Engineer: The target is a Roadblock/LAMTOR2 domain-containing protein, possibly just one domain of it: MIDSKAIKAIISKFMQDEQTRAVIICDSEGLPIQSSYRGEQIEKTEEIAAYITALISRGKQTVEVLGEGRLNFVRLETDKGEVMIAPQEGLILIVLRNTTEI

The starting design is an 86-residue minibinder: DDDDKFSFKDLRALLRAILRLLPQEVFPPDFEDDLEELKEEAEEYAKNGKDEDDDDDEEAKEVLELLDEILKAIKAAKERRKKKKQ

Backbone model:
């Protein structure tokens, strides 16, 4: 068993990237596992995980209907930047970033 | 706190997710140092599991391979980034 301390260190390192606003790890049911949100912002983790999990579930169904294989990655381009979502083996990594210049 | 423990299976999934981010060049500065520390921890766990016939040995091996792949990808991305800025 790997201590969650190592995982928390990984999240902390991602937050050192100036363009990264938040990092969330949740399971496929939307249960948060780790998050960069702290204190009174913890409710953002639950809200984001719930919406992203629902989006990913629908995306997986869409990919199956299209016959395109497995959903591996979703990138949402927004006015604030981007939301990158990597669903892997029942775990979902969510990264919110500011706009990249290119 | 006990709810926060990660298995090698969970770590494998996380590392695969990180690999999906690398083409976007989303990785922290000096990430290699933390990944090498994690690799050393995984190597120690695999050695202890080997002595005790641990079922996690195959997953620990996969984690070590993923860590090596990620380290290579970061090095390559840094070389591309450095070249672009010159």
């Amino acid at each position: 068993m790997i201590d969650s301390k190592a995982i928390k260190a990984i999240i902390s390192k991602f937050m050192q990237d100036e363009q990264t606003r938040a990092v969330i790890i949740c399971d496929s049911e939307g249960l948060p596992i780790q998050s960069s949100y702290r204190g009174e912002q913890i409710e953002k983790t639950e809200e984001i995980a719930a919406y992203i999990t629902a989006l990913i579930s629908r995306g997986k169904q869409t990919v199956e209907v299209l016959g395109e294989g497995r959903l591996n990655f979703v990138r949402l381009e927004t006015d604030k930047g981007e939301v990158m979502i990597a669903p892997q083996e029942g775990l979902i990594l969510i990264v919110l970033r500011n706009t990249t210049e290119i | 706190d006990d709810d926060d423990k990660f298995s090698f299976k969970d770590l494998r999934a996380l590392l695969r997710a990180i690999l999906r981010l690398l083409p976007q060049e989303v990785f922290p500065p000096d990430f290699e140092d933390d990944l090498e520390e994690l690799k050393e921890e995984a190597e120690e766990y695999a050695k202890n599991g080997k002595d005790e016939d641990d079922d996690d040995d195959e997953e620990a091996k996969e984690v070590l391979e993923l860590l090596d792949e990620i380290l290579k990808a970061i090095k390559a991305a840094k070389e591309r980034r450095k070249k672009k800025k010159q």

How does it sit?

Analyst: Every structure and change in binding here is computed, with nothing measured at the bench. The binder's first helix lays L14, A17 and L21 across the target's strands, around I25, L91 and L93, while binder R12 and R16 form salt bridges with target E89. The following loop and second helix meet the target helix carrying I10, K13 and F14. The two chains also touch near their N-termini.

Engineer: What do S7A, R16K and D34L do in the first round?

Analyst: They are predicted to stabilize the complex greatly, and this becomes the parent, the design that further mutations build on. In the second helix, D34 touched only target K13, whereas leucine also covers A9 and I10, plausibly a better match for that nonpolar patch. In the first helix, A7 meets target D3 and K16 keeps the bridge to target E89. Backbone hydrogen bonds near the N-termini are lost. No single mutation can take the credit.

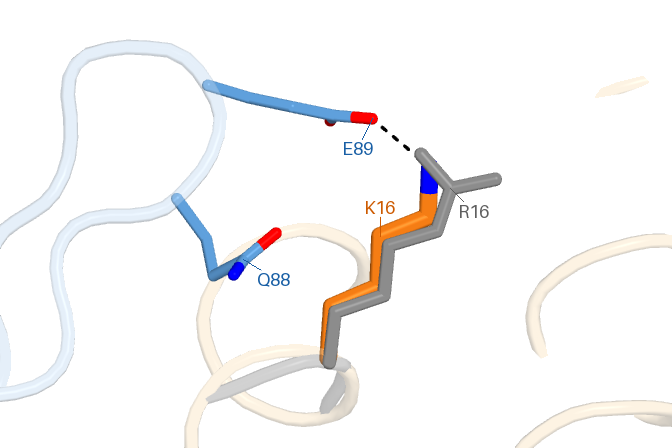
R16K beside target Q88 and E89, with the old side chain gray, the new one orange and target residues blue. Only one of the repeated predictions is pictured each time, with dashes for its possible hydrogen bonds; the description keeps to bonds found in a majority of the models.

Engineer: What about K16R, R20V and L21I, all in the first helix?

Analyst: The modelled interaction gets weaker. R16 retains the salt bridge, and V20 trades target N72 for F73 and A86. But L21 reached target F14, F73, L93 and V95, and isoleucine keeps only F73, which may be the main cost.

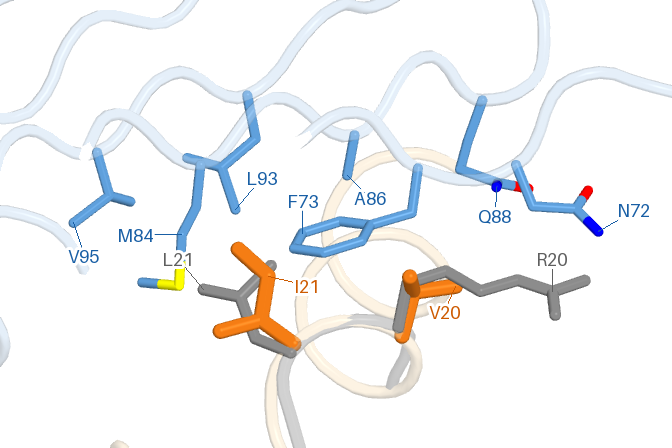
L21I and R20V among target N72, F73, A86, L93 and V95.

Engineer: And D1S, D10K and K78I?

Analyst: The modelled interaction gets stronger, so all three join the parent. The contacts don't explain it. Position 1 at the N-terminus and position 78 in the third helix have no lasting contact with the target, and K10, like the aspartate before it, only grazes target I7 and L91.

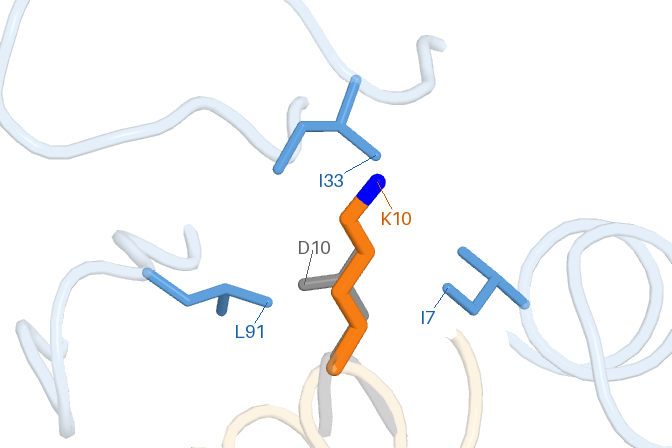
D10K near target I7, I33 and L91.

Engineer: How do L34E, E41R and A42E fare in the second helix?

Analyst: They are predicted to destabilize the complex severely. E34 keeps target K13 but gives up A9 and I10, R41 loses the glutamate's packing against target M1 and I2, and E42 makes only glancing contact. This fits a preference for a nonpolar residue at 34, though the other mutations may contribute.

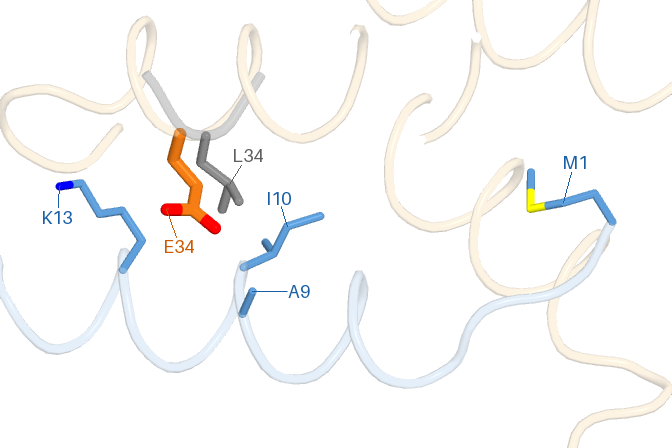
L34E against target A9, I10 and K13.

Engineer: What comes of R12K, K16R and I18V in the first helix?

Analyst: A weaker modelled interaction. K12 loses the salt bridge to target E89, perhaps because lysine has less reach than arginine. R16 still pairs with that glutamate and V18 still touches target F14, so the lost bridge is a suspect, but it isn't isolated.

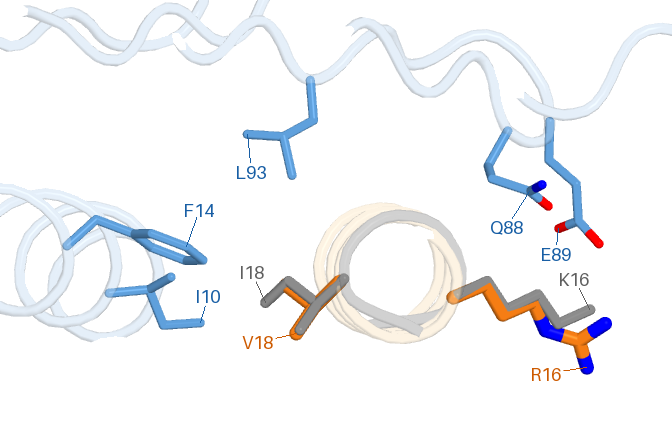
K16R and I18V with target F14, Q88 and E89.

Engineer: Suppose A13L comes with P28L and D30Q in the loop?

Analyst: That set is predicted to destabilize the complex. L13 adds target E89 to its contact with L91, but binder K16 stops packing against that glutamate. L28 leaves target K13 and F14 for D17, while Q30 hydrogen bonds to the backbone of target K13. Proline's rigidity may help seat this loop.

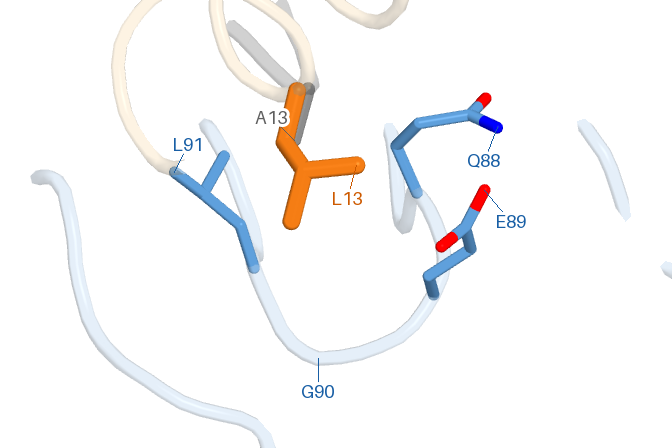
A13L beside target Q88, E89 and L91.

Engineer: What happens with K10V, R12Y and L21P?

Analyst: The modelled interaction gets far weaker, and the binder can no longer be placed reliably, so there are no new contacts to read. Proline probably disrupts the first helix where L21 lay against the target's strands, and tyrosine lacks the charge that paired R12 with target E89.

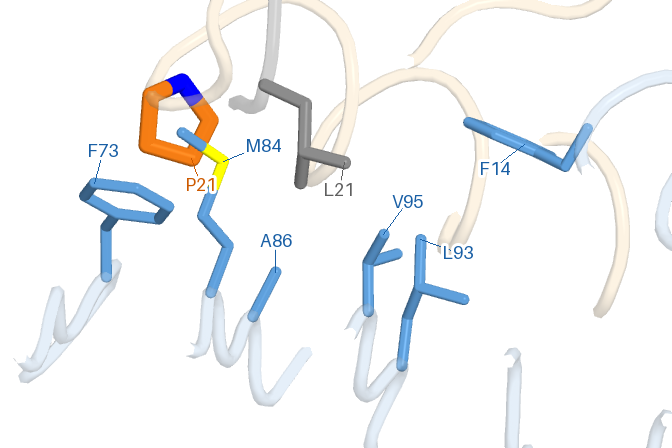
L21P laid onto the parent's pose, near target F14, F73, L93 and V95.

Engineer: Does D3R alone change anything?

Analyst: Predicted stability is about the same, and the parent stays. Neither side chain settles against the target from the start of the first helix. Binder L21 loses target V95 at no evident cost.

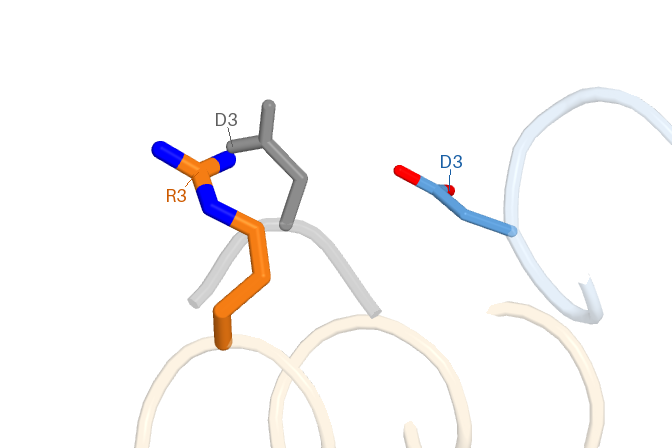
Binder mutation D3R near the target's own D3.

Engineer: And R20I alone?

Analyst: It is predicted to stabilize the complex and is carried forward. Arginine rested on target N72, while isoleucine lies against F73, A86 and Q88. Next door, binder L21 shifts from target F14 and V95 to M84 and A86. A nonpolar side chain likely extends the hydrophobic face over the strands. Valine made similar contacts in round two, where its companions may have masked a benefit.

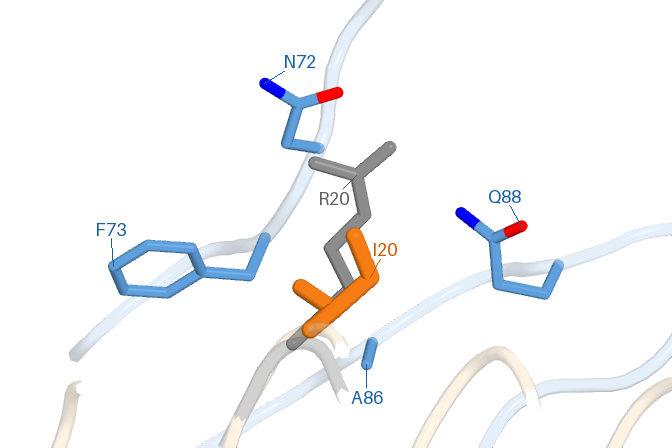
R20I among target N72, F73, A86 and Q88.

Engineer: What does L21I do by itself on this parent?

Analyst: It makes the modelled interaction much weaker. Isoleucine keeps target A86 and L93 but loses F73 and M84, and binder V26 comes off target V95. The two side chains are the same size, so shape is the likely cause: isoleucine branches beside the backbone, while leucine carries its bulk farther out.

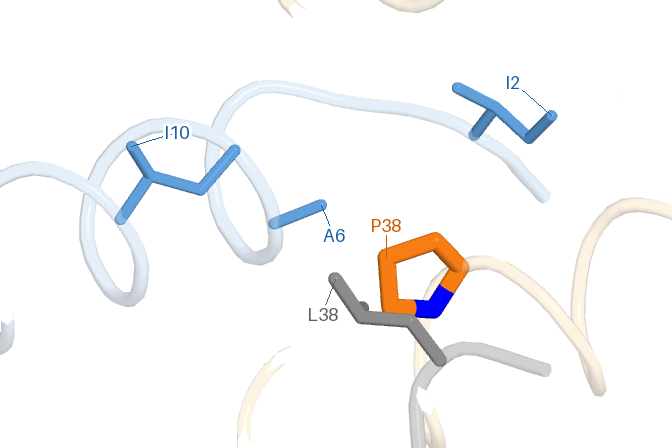
L38P, a separate mutation, near target I2, A6 and I10.

Engineer: And D3M, F27M and L38P, the round that comes just before that single L21I, on the same parent?

Analyst: They are predicted to destabilize the complex greatly, leaving no trustworthy binding arrangement. Binder D3 and F27 only brushed the target, but L38 covered target A6 and I10. Proline lacks a backbone amide hydrogen and probably distorts the second helix. Neither this set nor L21I is kept.

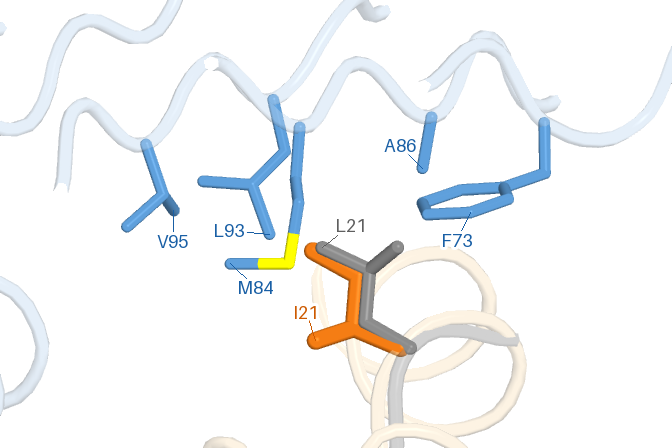
L21I facing target F73, M84, A86 and L93.

Engineer: How does I18V fare on its own?

Analyst: The modelled interaction weakens. Valine still touches target F14, but binder L21 loses target M84 and binder V26 loses target V95. Trimming the side chain by one carbon may loosen the surrounding packing.

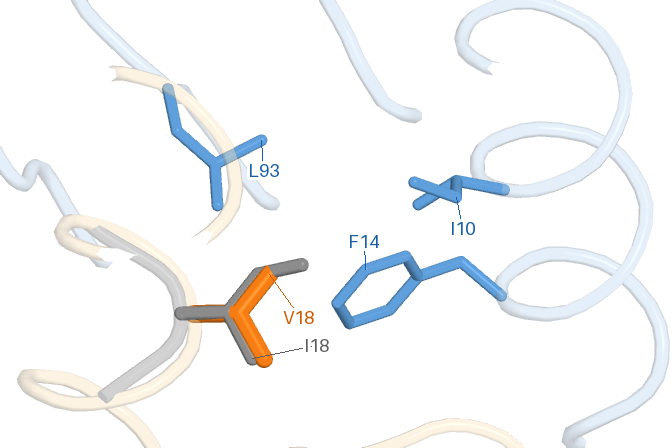
I18V beside target I10, F14 and L93.

Engineer: What about R12L, D30G and A42V?

Analyst: Together they are predicted to destabilize the complex. L12 gives up the bridge to target E89, G30 loses the backbone hydrogen bond to target K13, and V42 only skims target I2. New contacts, including a hydrogen bond from binder Q24 to target R75, apparently don't compensate.

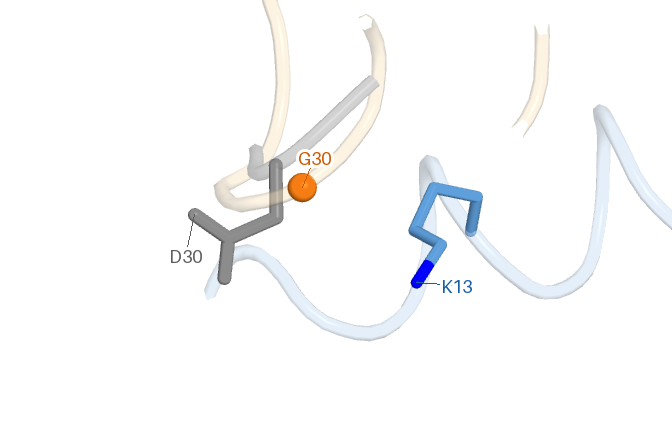
D30G next to target K13.

Engineer: And F31L, early in the second helix?

Analyst: The modelled interaction becomes far weaker. Phenylalanine sat against target I10, whereas leucine only brushes K13. Binder L21, V26 and P29 also lose contacts, which suggests that the ring both covers the target helix and braces the neighbouring loop.

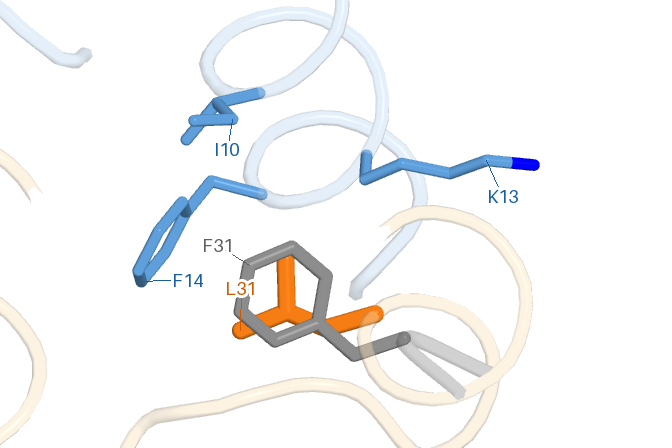
F31L with target I10, K13 and F14.

Engineer: What does A13S do?

Analyst: It leaves the modelled interaction essentially unchanged and is not kept. Serine holds alanine's contact with target L91 and adds a hydrogen bond to E89. That bond may merely replace ones both partners would make with water.

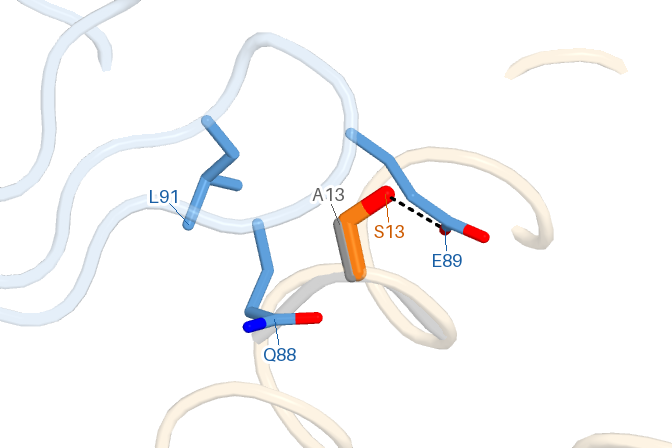
A13S near target Q88, E89 and L91.

Engineer: And if A13S is combined with I18V and L21I?

Analyst: The prediction is a strongly destabilized complex. S13 again bonds to target E89 and V18 stays on target F14, but I21 loses target F73. This agrees with the single mutations: both nonpolar swaps were costly, and serine offered nothing to offset them.

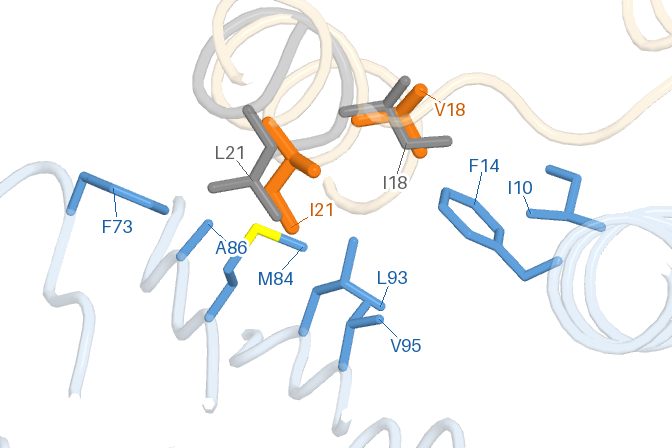
L21I and I18V among target F14, F73, M84, A86 and L93.

Engineer: How about L14F, Q24E and L38W?

Analyst: The modelled interaction gets much weaker. In the loop, E24 gains a salt bridge with target R75, and W38 adds target I2. But phenylalanine at binder position 14 loses target I7 and L91, keeping I10, I25 and L93, and binder L34 slips off target A9. The larger rings may fit poorly, though their effects can't be separated.

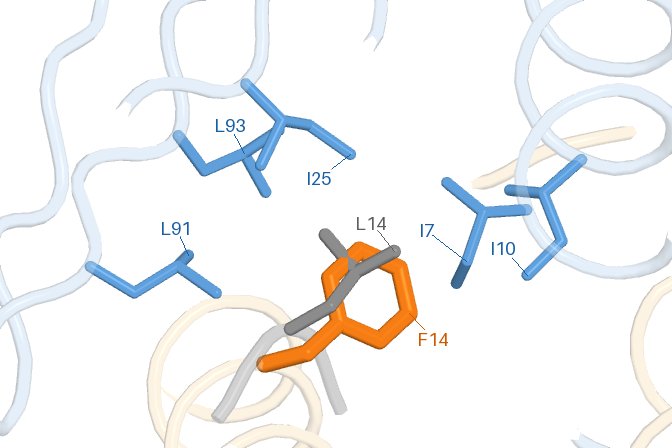
L14F among target I7, I10, I25, L91 and L93.

Engineer: What of E59Y in the third helix?

Analyst: Predicted stability holds level, so the parent is retained. Neither glutamate nor tyrosine has a persistent contact with the target from there.

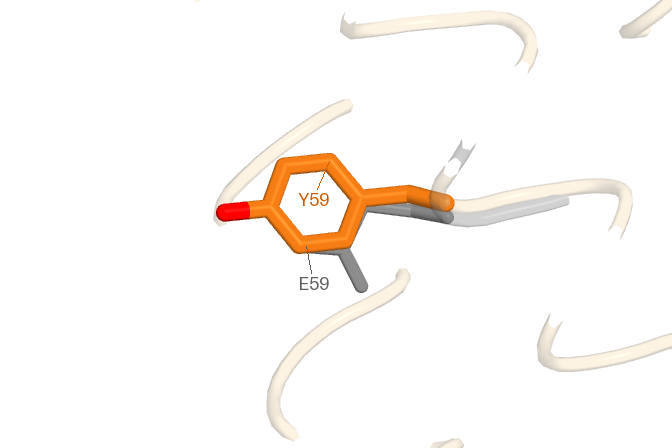
E59Y, with no target residue close enough to draw.

Engineer: And D3P, A13S and D30G?

Analyst: They are predicted to destabilize the complex. P3 makes no lasting contact, S13 bonds to target E89, and G30 again loses the backbone hydrogen bond to target K13. Glycine may leave the loop too flexible, but it never appears alone.

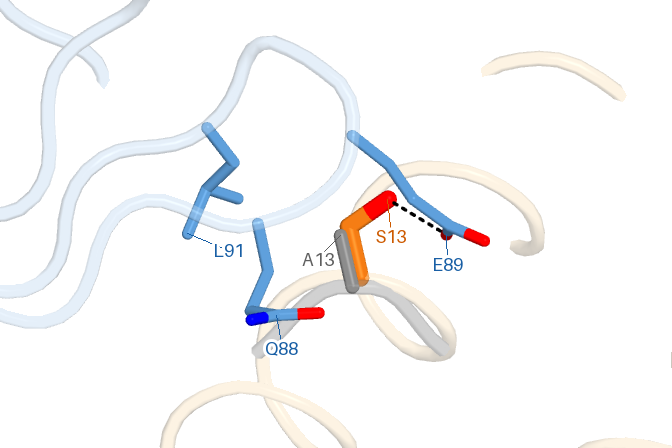
A13S alongside target Q88, E89 and L91.

Engineer: Which design comes out best overall?

Analyst: The parent from the R20I round, carrying D1S, S7A, D10K, R16K, R20I, D34L and K78I. Its modelled interaction is far stronger than the starting design's, and its interface is predicted with confidence. Its sequence is: SDDDKFAFKKLRALLKAILILLPQEVFPPDFEDLLEELKEEAEEYAKNGKDEDDDDDEEAKEVLELLDEILKAIKAAIERRKKKKQ

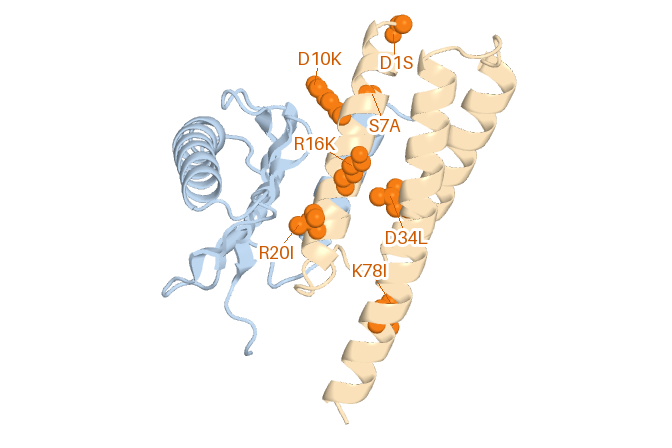
The whole final complex, with the target pale blue, the binder pale orange and side chains that differ from the start as orange spheres.

Engineer: So what does this target want from a binder?

Analyst: The predictions favor a closely fitted nonpolar face. On the first helix, that means L14 between target I7, I10, I25, L91 and L93, I18 against target F14, and I20 and L21 over target F73 and A86. On the second, it means aromatic F31 with L34 and L38 around target I10. Single mutations support the choices at 18, 20, 21 and 31, while the others rest on contacts and grouped changes.

At the rim, the favored designs keep R12 and K16 paired with target E89, a small residue at 13, and P28 and D30 beside target K13. The predictions argue against proline in the contacting helices, glycine at 30, an acidic residue at 34, and large rings at 14 and 38 together. Even conservative swaps are predicted to be costly in the hydrophobic face, so avoid valine at 18, isoleucine at 21 and leucine at 31.